# Fitting a minibinder to glycine cleavage system H protein

On one face of glycine cleavage system H protein, a stretch of beta sheet displays valines and a phenylalanine among many acidic side chains. That is the surface covered by this 65-residue helical minibinder.

Target sequence: MNLPKDLFYTKEHEWVKKEDGNVRIGITDFAQDELGDIVFVEMPEVGDEIGADEPFGSVESVKTVSELYAPLSGKVLEVNEELEDSPEFVNESPYDKAWMVVVEPSNPSDVDQLLSAEQYEEAVKKD

Starting binder: SMRMFRQFLATDDPDAVRRIIREYLEREGPGAERAERLFDKYFRRWKKAMERIKEIRGREALAAQ

Computed backbone of the complex, before any changes:
């Protein structure tokens, strides 16, 4: 399973990267493989407030829609606008080109409560 | 809302999509100039998504023959 060791993960298949007090968020390689070909990505707007465990966007394949759940509370600083025209980057490059949002956490320590790569892999195997 | 986007990709009828987008933007309230720009953006993205879906489904149908 392709799981970078320097990322944090959620049970909802989001990855989280720490970046100078902010966090970058996307979906895992496992998630994009389970969804199949992605055709649409809906994301929040810069300046939006998102709440932990609440939907903040969606990823849509040919046959199904998966909601994106906020790994932590915070304010959206950046949105990857390339995914509007190139949703296939989610399939091709989930950890690099297909980052979705950058968030300023309401509490910077919240990221440390998320799953490690090993914990996420174990959680996925139990399902 | 996520409900609009699910209806949005469930149809390939552009007139139905225009109505769905217009109804969604009317619920968001005032801001006619912003609403017009958002309408154009959502309709353009819908068209691009539908082209990709048709390409994928066409390949699947041929593979099943």
């Amino acid at each position: 399973m392709n799981l970078p060791k320097d990322l944090f993960y959620t049970k909802e298949h989001e990855w989280v990267k720490k970046e100078d007090g902010n966090v970058r968020i996307g979906i895992t390689d496992f998630a994009q493989d389970e969804l199949g070909d992605i055709v649409f990505v809906e994301m929040p707007e810069v300046g939006d407030e998102i709440g932990a465990d609440e939907p903040f966007g969606s990823v849509e394949s040919v046959k199904t829609v998966s909601e994106l759940y906020a790994p932590l509370s915070g304010k959206v600083l950046e949105v990857n606008e390339e995914l509007e025209d190139s949703p296939e980057f989610v399939n091709e490059s989930p950890y690099d080109k297909a980052w979705m949002v950058v968030v300023e956490p309401s509490n910077p320590s919240d990221v440390d409560q998320l799953l490690s790569a090993e914990q996420y892999e174990e959680a996925v195997k139990k399902d | 809302s996520m409900r609009m986007f699910r209806q949005f990709l469930a149809t390939d009828d552009p007139d139905a999509v225009r109505r769905i987008i217009r109804e969604y933007l009317e619920r968001e309230g005032p801001g006619a100039e912003r609403a017009e720009r958002l309408f154009d953006k959502y309709f353009r993205r819908w068209k691009k998504a539908m082209e990709r879906i048709k390409e994928i489904r066409g390949r699947e149908a041929l593979a099943a023959q």

Every structure and outcome here is predicted by a model, and none is measured. Each mutant is made from, and compared with, the current lead, initially the starting binder. Residues are the binder's unless assigned to the target.

## The central strand and its neighbors

Problem: The first mutant has histidine in place of Lys41, which forms a salt bridge with target Glu84, and leucine in place of Arg45, which touches target Phe40 and Glu84 and hydrogen-bonds to the backbone of target Val41. Should we worry about binding?

Solution: Yes, it is predicted to worsen, so the starting binder stays. No reliable pose emerges, though losing those polar links is a plausible cause.

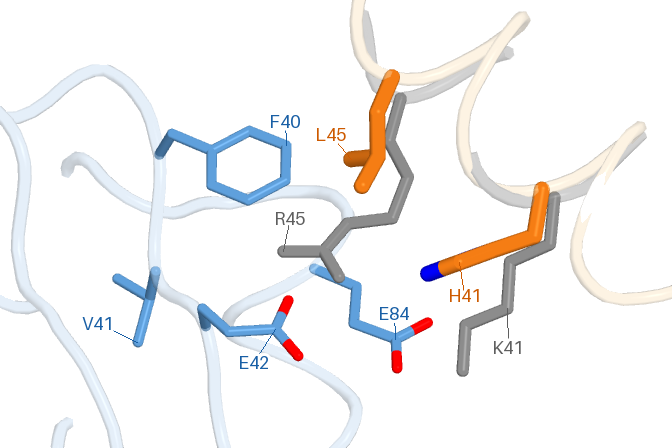
Histidine in place of Lys41 and leucine in place of Arg45, overlaid on the earlier pose, with old side chains gray, new ones orange and target Phe40, Val41, Glu42 and Glu84 blue. In every panel, a dashed line is a polar contact in that particular model; the discussion ignores those that don't recur across predictions.

Problem: Leu9 rests against target Phe40 and Glu60, while Leu38 has no lasting target contact. Is isoleucine in place of each a good idea or a bad one?

Solution: Neither, really. Predicted binding holds steady, and the lead stays. Ile9 keeps the same partners, as suits a similar side chain, and Tyr42 gains contacts without evident benefit.

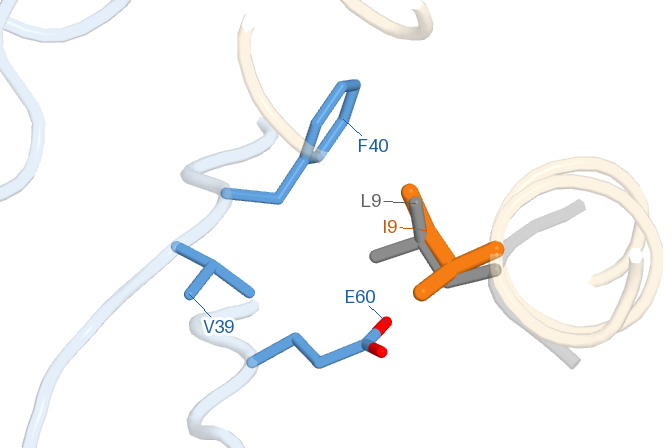
Isoleucine in place of Leu9, near target Val39, Phe40 and Glu60.

Problem: Phe5 touches target Glu42. Does arginine in place of Phe5, with alanine in place of Leu38, help or hurt?

Solution: Neither, by the prediction, and both are left behind. The pose is uncertain, so contacts cannot explain the tie.

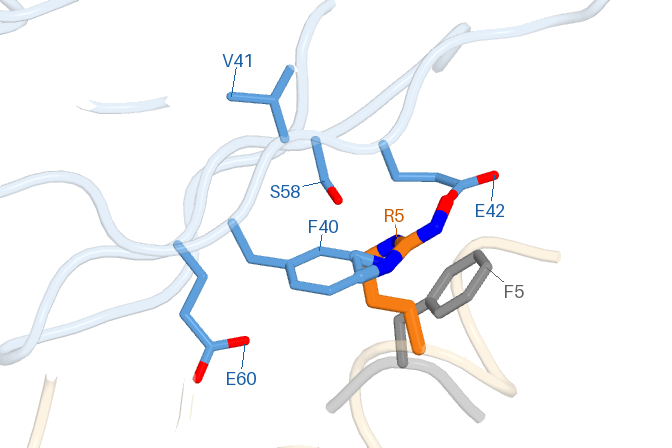
Arginine in place of Phe5, near target Phe40, Glu42 and Glu60.

Problem: Phe8 and Arg45 both lean on target Phe40. Is methionine in place of Phe8, with glutamine in place of Arg45, likely to strengthen binding?

Solution: Yes, the model favors it, and this becomes the current lead. Gln45 keeps arginine's contacts, including the backbone hydrogen bond, so these need no positive charge. Met8 has no steady partner, while Ser1 and Met2 gain contacts. Neither substitution can take sole credit.

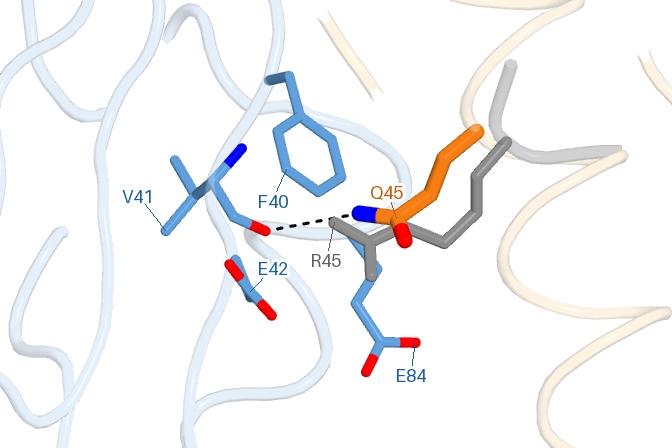
Glutamine in place of Arg45, near target Phe40, Val41 and Glu84.

## The middle of the binder's third helix

Problem: Leu38 now grazes target Glu45. Is proline in place of Leu38 cause for concern?

Solution: Yes, binding is expected to weaken, and no dependable pose appears. Proline lacks the backbone hydrogen that holds a helix together, so it probably distorts this one.

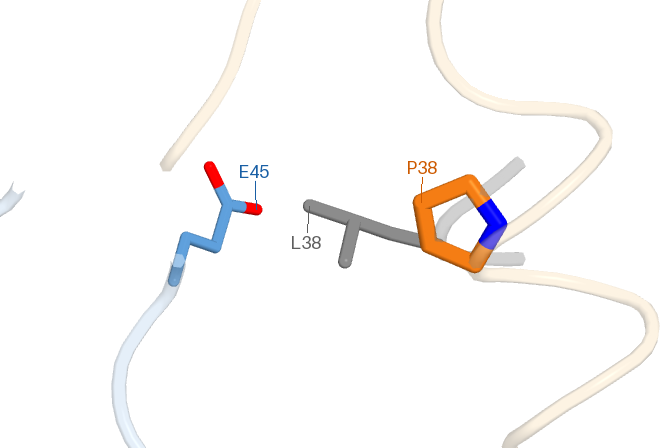
Proline in place of Leu38, near target Glu45.

Problem: Gln45 touches target Phe40 and Glu84 and bonds to the backbone of target Val41. Leucine in place of Gln45: good idea or bad?

Solution: Bad idea; predicted binding drops. Leucine keeps the packing, but its side chain cannot hydrogen-bond. Since it is the only substitution, that lost bond is the likeliest cause, although contacts also shift elsewhere.

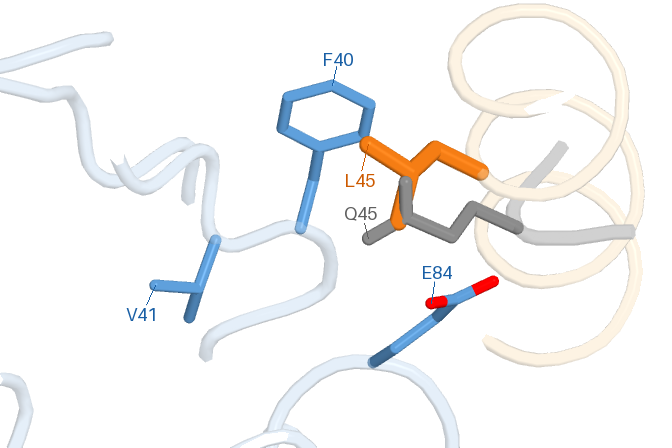
Leucine in place of Gln45, near target Phe40, Val41 and Glu84.

Problem: Lys48 lies against target Asp85. Does valine in place of Lys48 hurt or help?

Solution: It helps in the model, and Val48 joins the current lead. It touches target Pro87 as well as Asp85, and a compact nonpolar group plausibly suits the proline ring. Elsewhere, Arg34 gains a salt bridge to target Asp48, while Arg6 loses one to target Glu60.

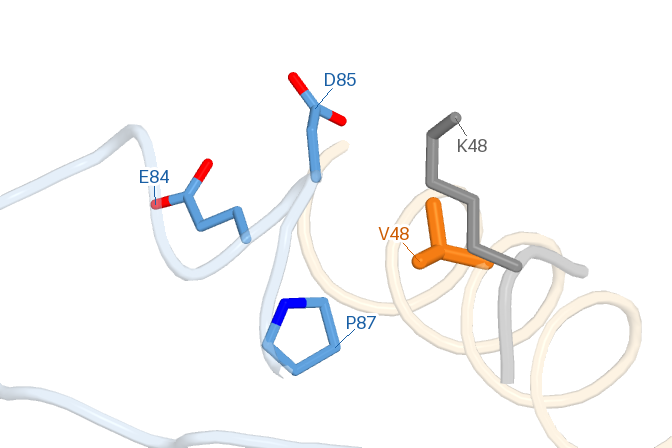
Valine in place of Lys48, near target Glu84, Asp85 and Pro87.

Problem: Gln45 bonds to the target backbone, and Val48 covers target Asp85 and Pro87. Is binding likely to strengthen with methionine in place of Gln45 and histidine in place of Val48?

Solution: No, it is predicted to weaken greatly. His48 keeps the packing and adds hydrogen bonds to target Asp85 and Glu88, but Met45 loses the bond to target Val41. That loss may outweigh the gains, though histidine could carry its own cost.

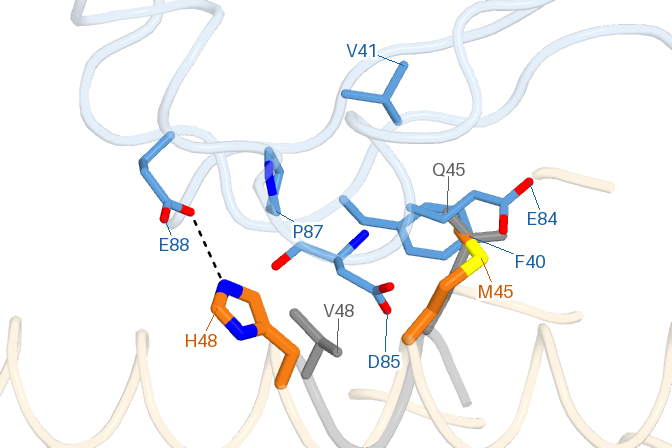
Methionine in place of Gln45 and histidine in place of Val48, near target Phe40, Val41, Asp85, Pro87 and Glu88.

## The target's valines and the binder's N-terminus

Problem: Ile53 sits against target Val39. Should serine in place of Ile53 worry us?

Solution: Yes, modelled binding worsens. Serine only brushes target Val39 and Val62, and is probably too small and polar to cover these greasy side chains.

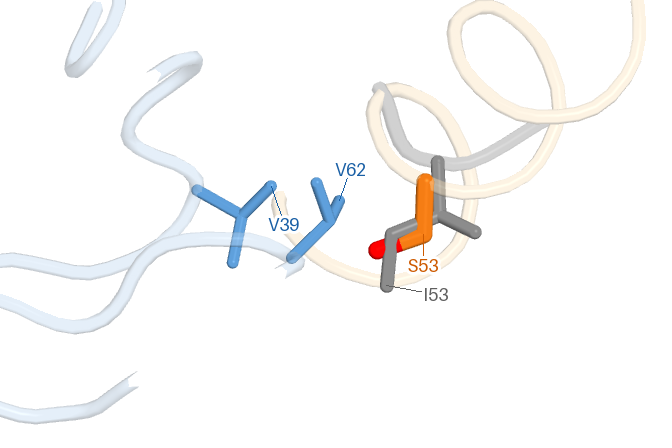
Serine in place of Ile53, near target Val39 and Val62.

Problem: Met2 touches target Val65 and Glu67, and Ala49 meets target Val39. Is phenylalanine in place of Met2, with leucine in place of Ala49, a good idea or a bad one?

Solution: A bad one; predicted binding falls sharply, with no trustworthy pose. Leucine may crowd a spot sized for alanine, or the rigid ring may fit poorly at position 2.

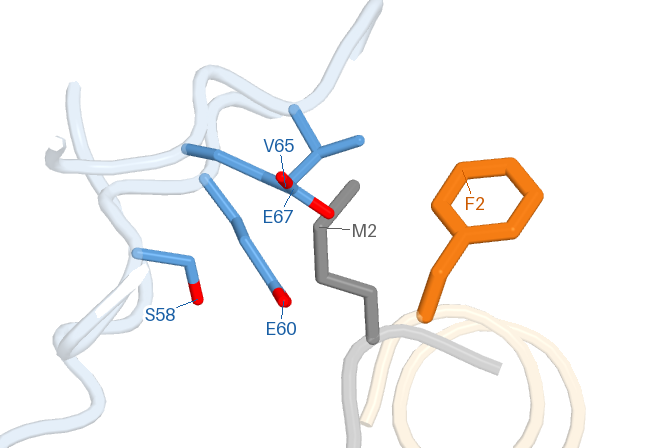
Phenylalanine in place of Met2, near target Ser58, Val65 and Glu67.

Problem: Lys41 rests on target Glu84, and Ile56 on target Asp37 and Val62. Does leucine in place of Lys41, with valine in place of Ile56, help or hurt?

Solution: It hurts, the model says. Leu41 still touches target Glu84, but the shorter Val56 no longer reaches target Val62. Lost packing, or lost positive charge beside an acidic surface, could be responsible.

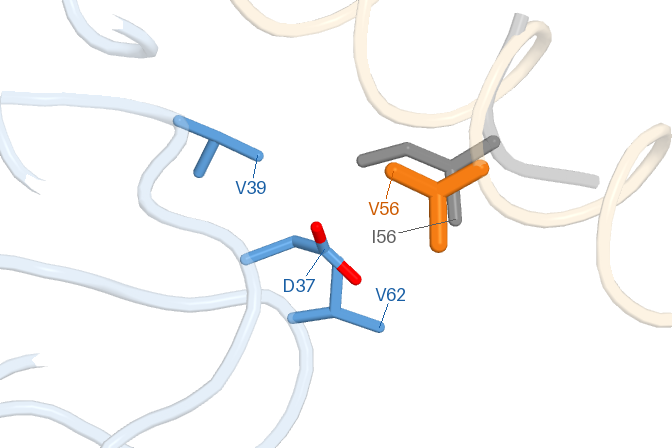
Valine in place of Ile56, near target Asp37, Val39 and Val62.

Problem: Ser1 just skims target Glu42, as Leu38 does target Glu45. Are glutamine in place of Ser1 and valine in place of Leu38 likely to tighten binding?

Solution: No, they are expected to weaken it. Gln1 settles against target Glu42 and Val38 keeps its faint touch, so the contacts offer no explanation. Valine's low preference for helices might contribute.

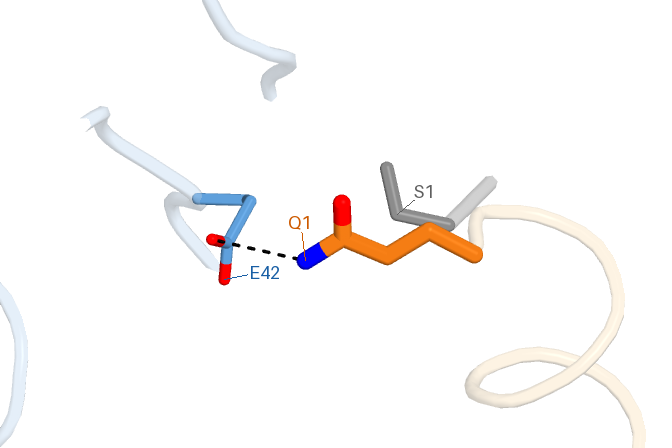
Glutamine in place of Ser1, near target Glu42.

Problem: Met2 lies on target Val65 and Glu67, and Gln45 bonds to target Val41. Should we be uneasy about tyrosine in place of Met2 with arginine in place of Gln45?

Solution: Yes, predicted binding is far worse. Both positions keep their partners, leaving the cause unclear. Another aromatic ring at position 2 is suspicious, but the return to arginine may also matter.

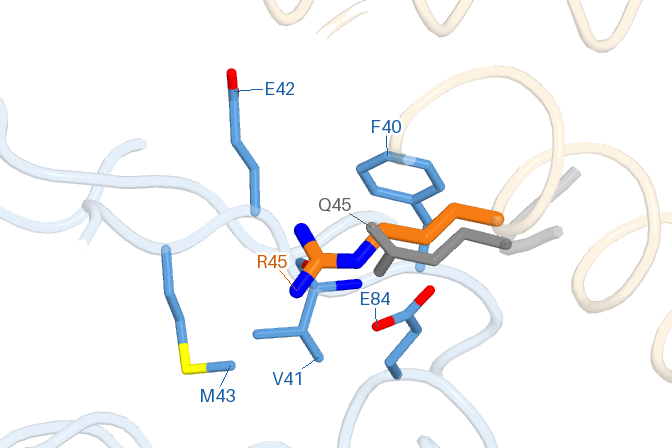
Arginine in place of Gln45, near target Phe40, Val41 and Glu84.

## The acidic rim

Problem: Arg34 forms salt bridges with target Glu45 and Asp48. Phenylalanine in place of Arg34: good idea or bad?

Solution: Bad idea; computed affinity drops. Phe34 finds no stable contact, which suggests that this acidic corner prefers a long, positively charged partner.

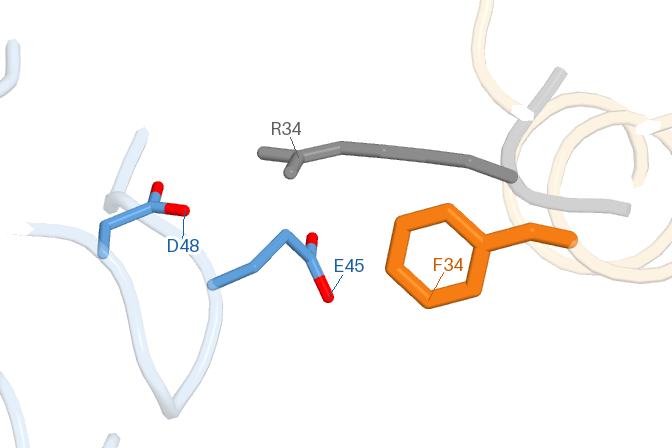
Phenylalanine in place of Arg34, near target Glu45 and Asp48.

Problem: Arg37 makes a salt bridge with target Glu45, and Arg59 with target Asp37. Does tryptophan in place of Arg37, with histidine in place of Arg59, hurt or help?

Solution: It hurts predicted binding badly. Trp37 hardly reaches target Glu45, His59 has no steady partner, and Arg34 loses its bridge to target Asp48. Removing charge pairs at both ends of the helix probably adds up.

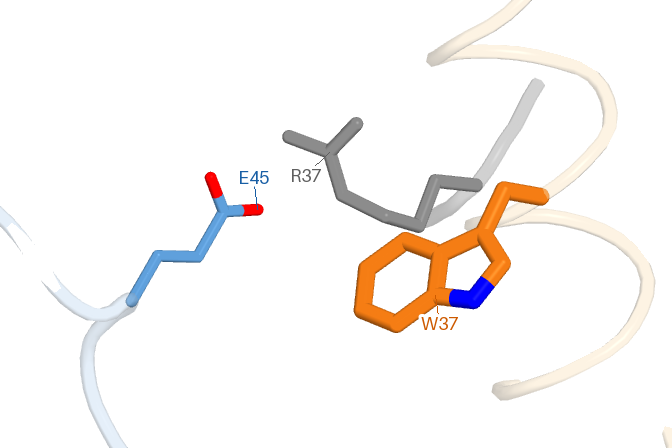
Tryptophan in place of Arg37, near target Glu45.

Problem: Arg52 pairs with target Asp37, hydrogen-bonds to target Asn91 and the backbone of target Ile38, and touches target Val39 and Glu88. Leu38 grazes target Glu45. Is methionine in place of Arg52, with threonine in place of Leu38, likely to improve binding?

Solution: No, the model expects it to weaken. Thr38 remains at the fringe, while Met52 lies against target Val39, Pro87 and Glu88 with none of arginine's polar links. Their loss is a likely cause, though threonine may share the blame.

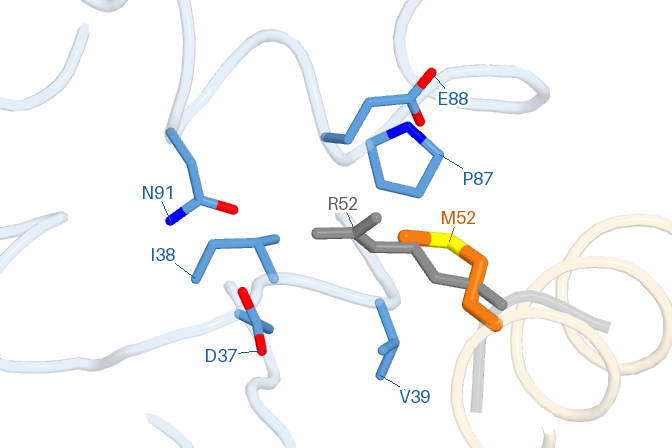
Methionine in place of Arg52, near target Asp37, Ile38, Val39, Glu88 and Asn91.

## Around target Val39 and Phe40

Problem: Ile53 covers target Val39, and Ile56 touches target Asp37 and Val62. Should we worry about valine in place of Ile53 with tryptophan in place of Ile56?

Solution: Yes, binding is predicted to decline. Val53 makes only glancing contact, and Trp56 keeps target Val62 but loses target Asp37. The two isoleucines seem better sized for this patch.

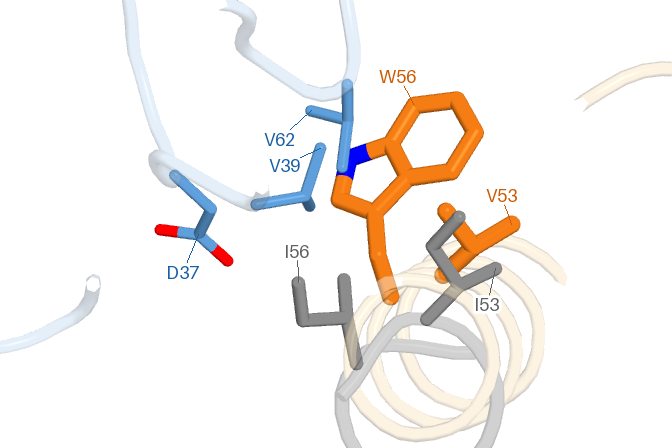
Valine in place of Ile53 and tryptophan in place of Ile56, near target Asp37, Val39 and Val62.

Problem: In the current lead, Phe5 touches target Phe40, and Arg44 forms salt bridges with target Glu84 and Asp85. Is isoleucine in place of Phe5, with tyrosine in place of Arg44, a good idea or a bad one?

Solution: A good one; predicted affinity rises greatly, making this the current lead. Ile5 meets target Phe40, Glu42 and Glu60, while Tyr44 rests against target Asp85 and hydrogen-bonds to it. Met8 and Tyr42 also close in on target Phe40, suggesting a snugger fit around that ring. The credit belongs to the pair, since neither is tested alone.

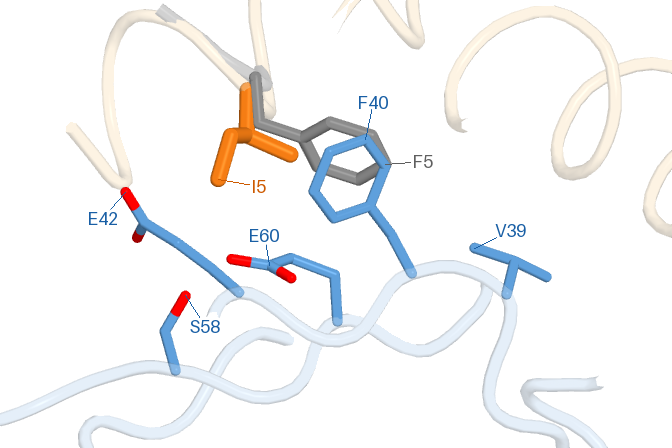
Isoleucine in place of Phe5, near target Phe40, Glu42 and Glu60.

## The whole interface

That last mutant is the best overall, with a confidently modelled interface and far better predicted binding than the start. It carries isoleucine in place of Phe5, methionine in place of Phe8, tyrosine in place of Arg44, glutamine in place of Arg45 and valine in place of Lys48.

Final binder: SMRMIRQMLATDDPDAVRRIIREYLEREGPGAERAERLFDKYFYQWKVAMERIKEIRGREALAAQ

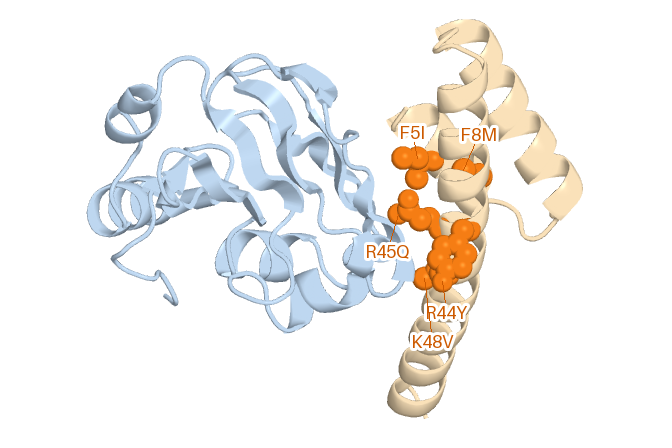
The final complex, with the target pale blue, the binder pale orange and side chains that differ from the start as orange spheres.

The predictions favor close nonpolar packing at the center. Ile5, Met8, Leu9 and Tyr42 surround target Phe40. Small Ala49 and the larger Ile53 and Ile56 cover target Val39 and Val62, compact Val48 meets target Pro87, and flexible Met2 lies over target Val65.

They also favor side chains that hydrogen-bond to the target's backbone, as Gln45 and Arg52 do, and arginines at 34, 37 and 59 facing the acidic rim. Positive charge is not needed everywhere: beside target Asp85, the best design uses neutral Tyr44 and Val48.

The clearest things to avoid, each predicted from a single substitution, are proline at 38, leucine at 45, serine at 53 and phenylalanine at 34. Paired substitutions argue more tentatively against aromatic rings at 2, extra bulk at 49, resizing Ile56 and giving up the arginines at 37, 52 and 59.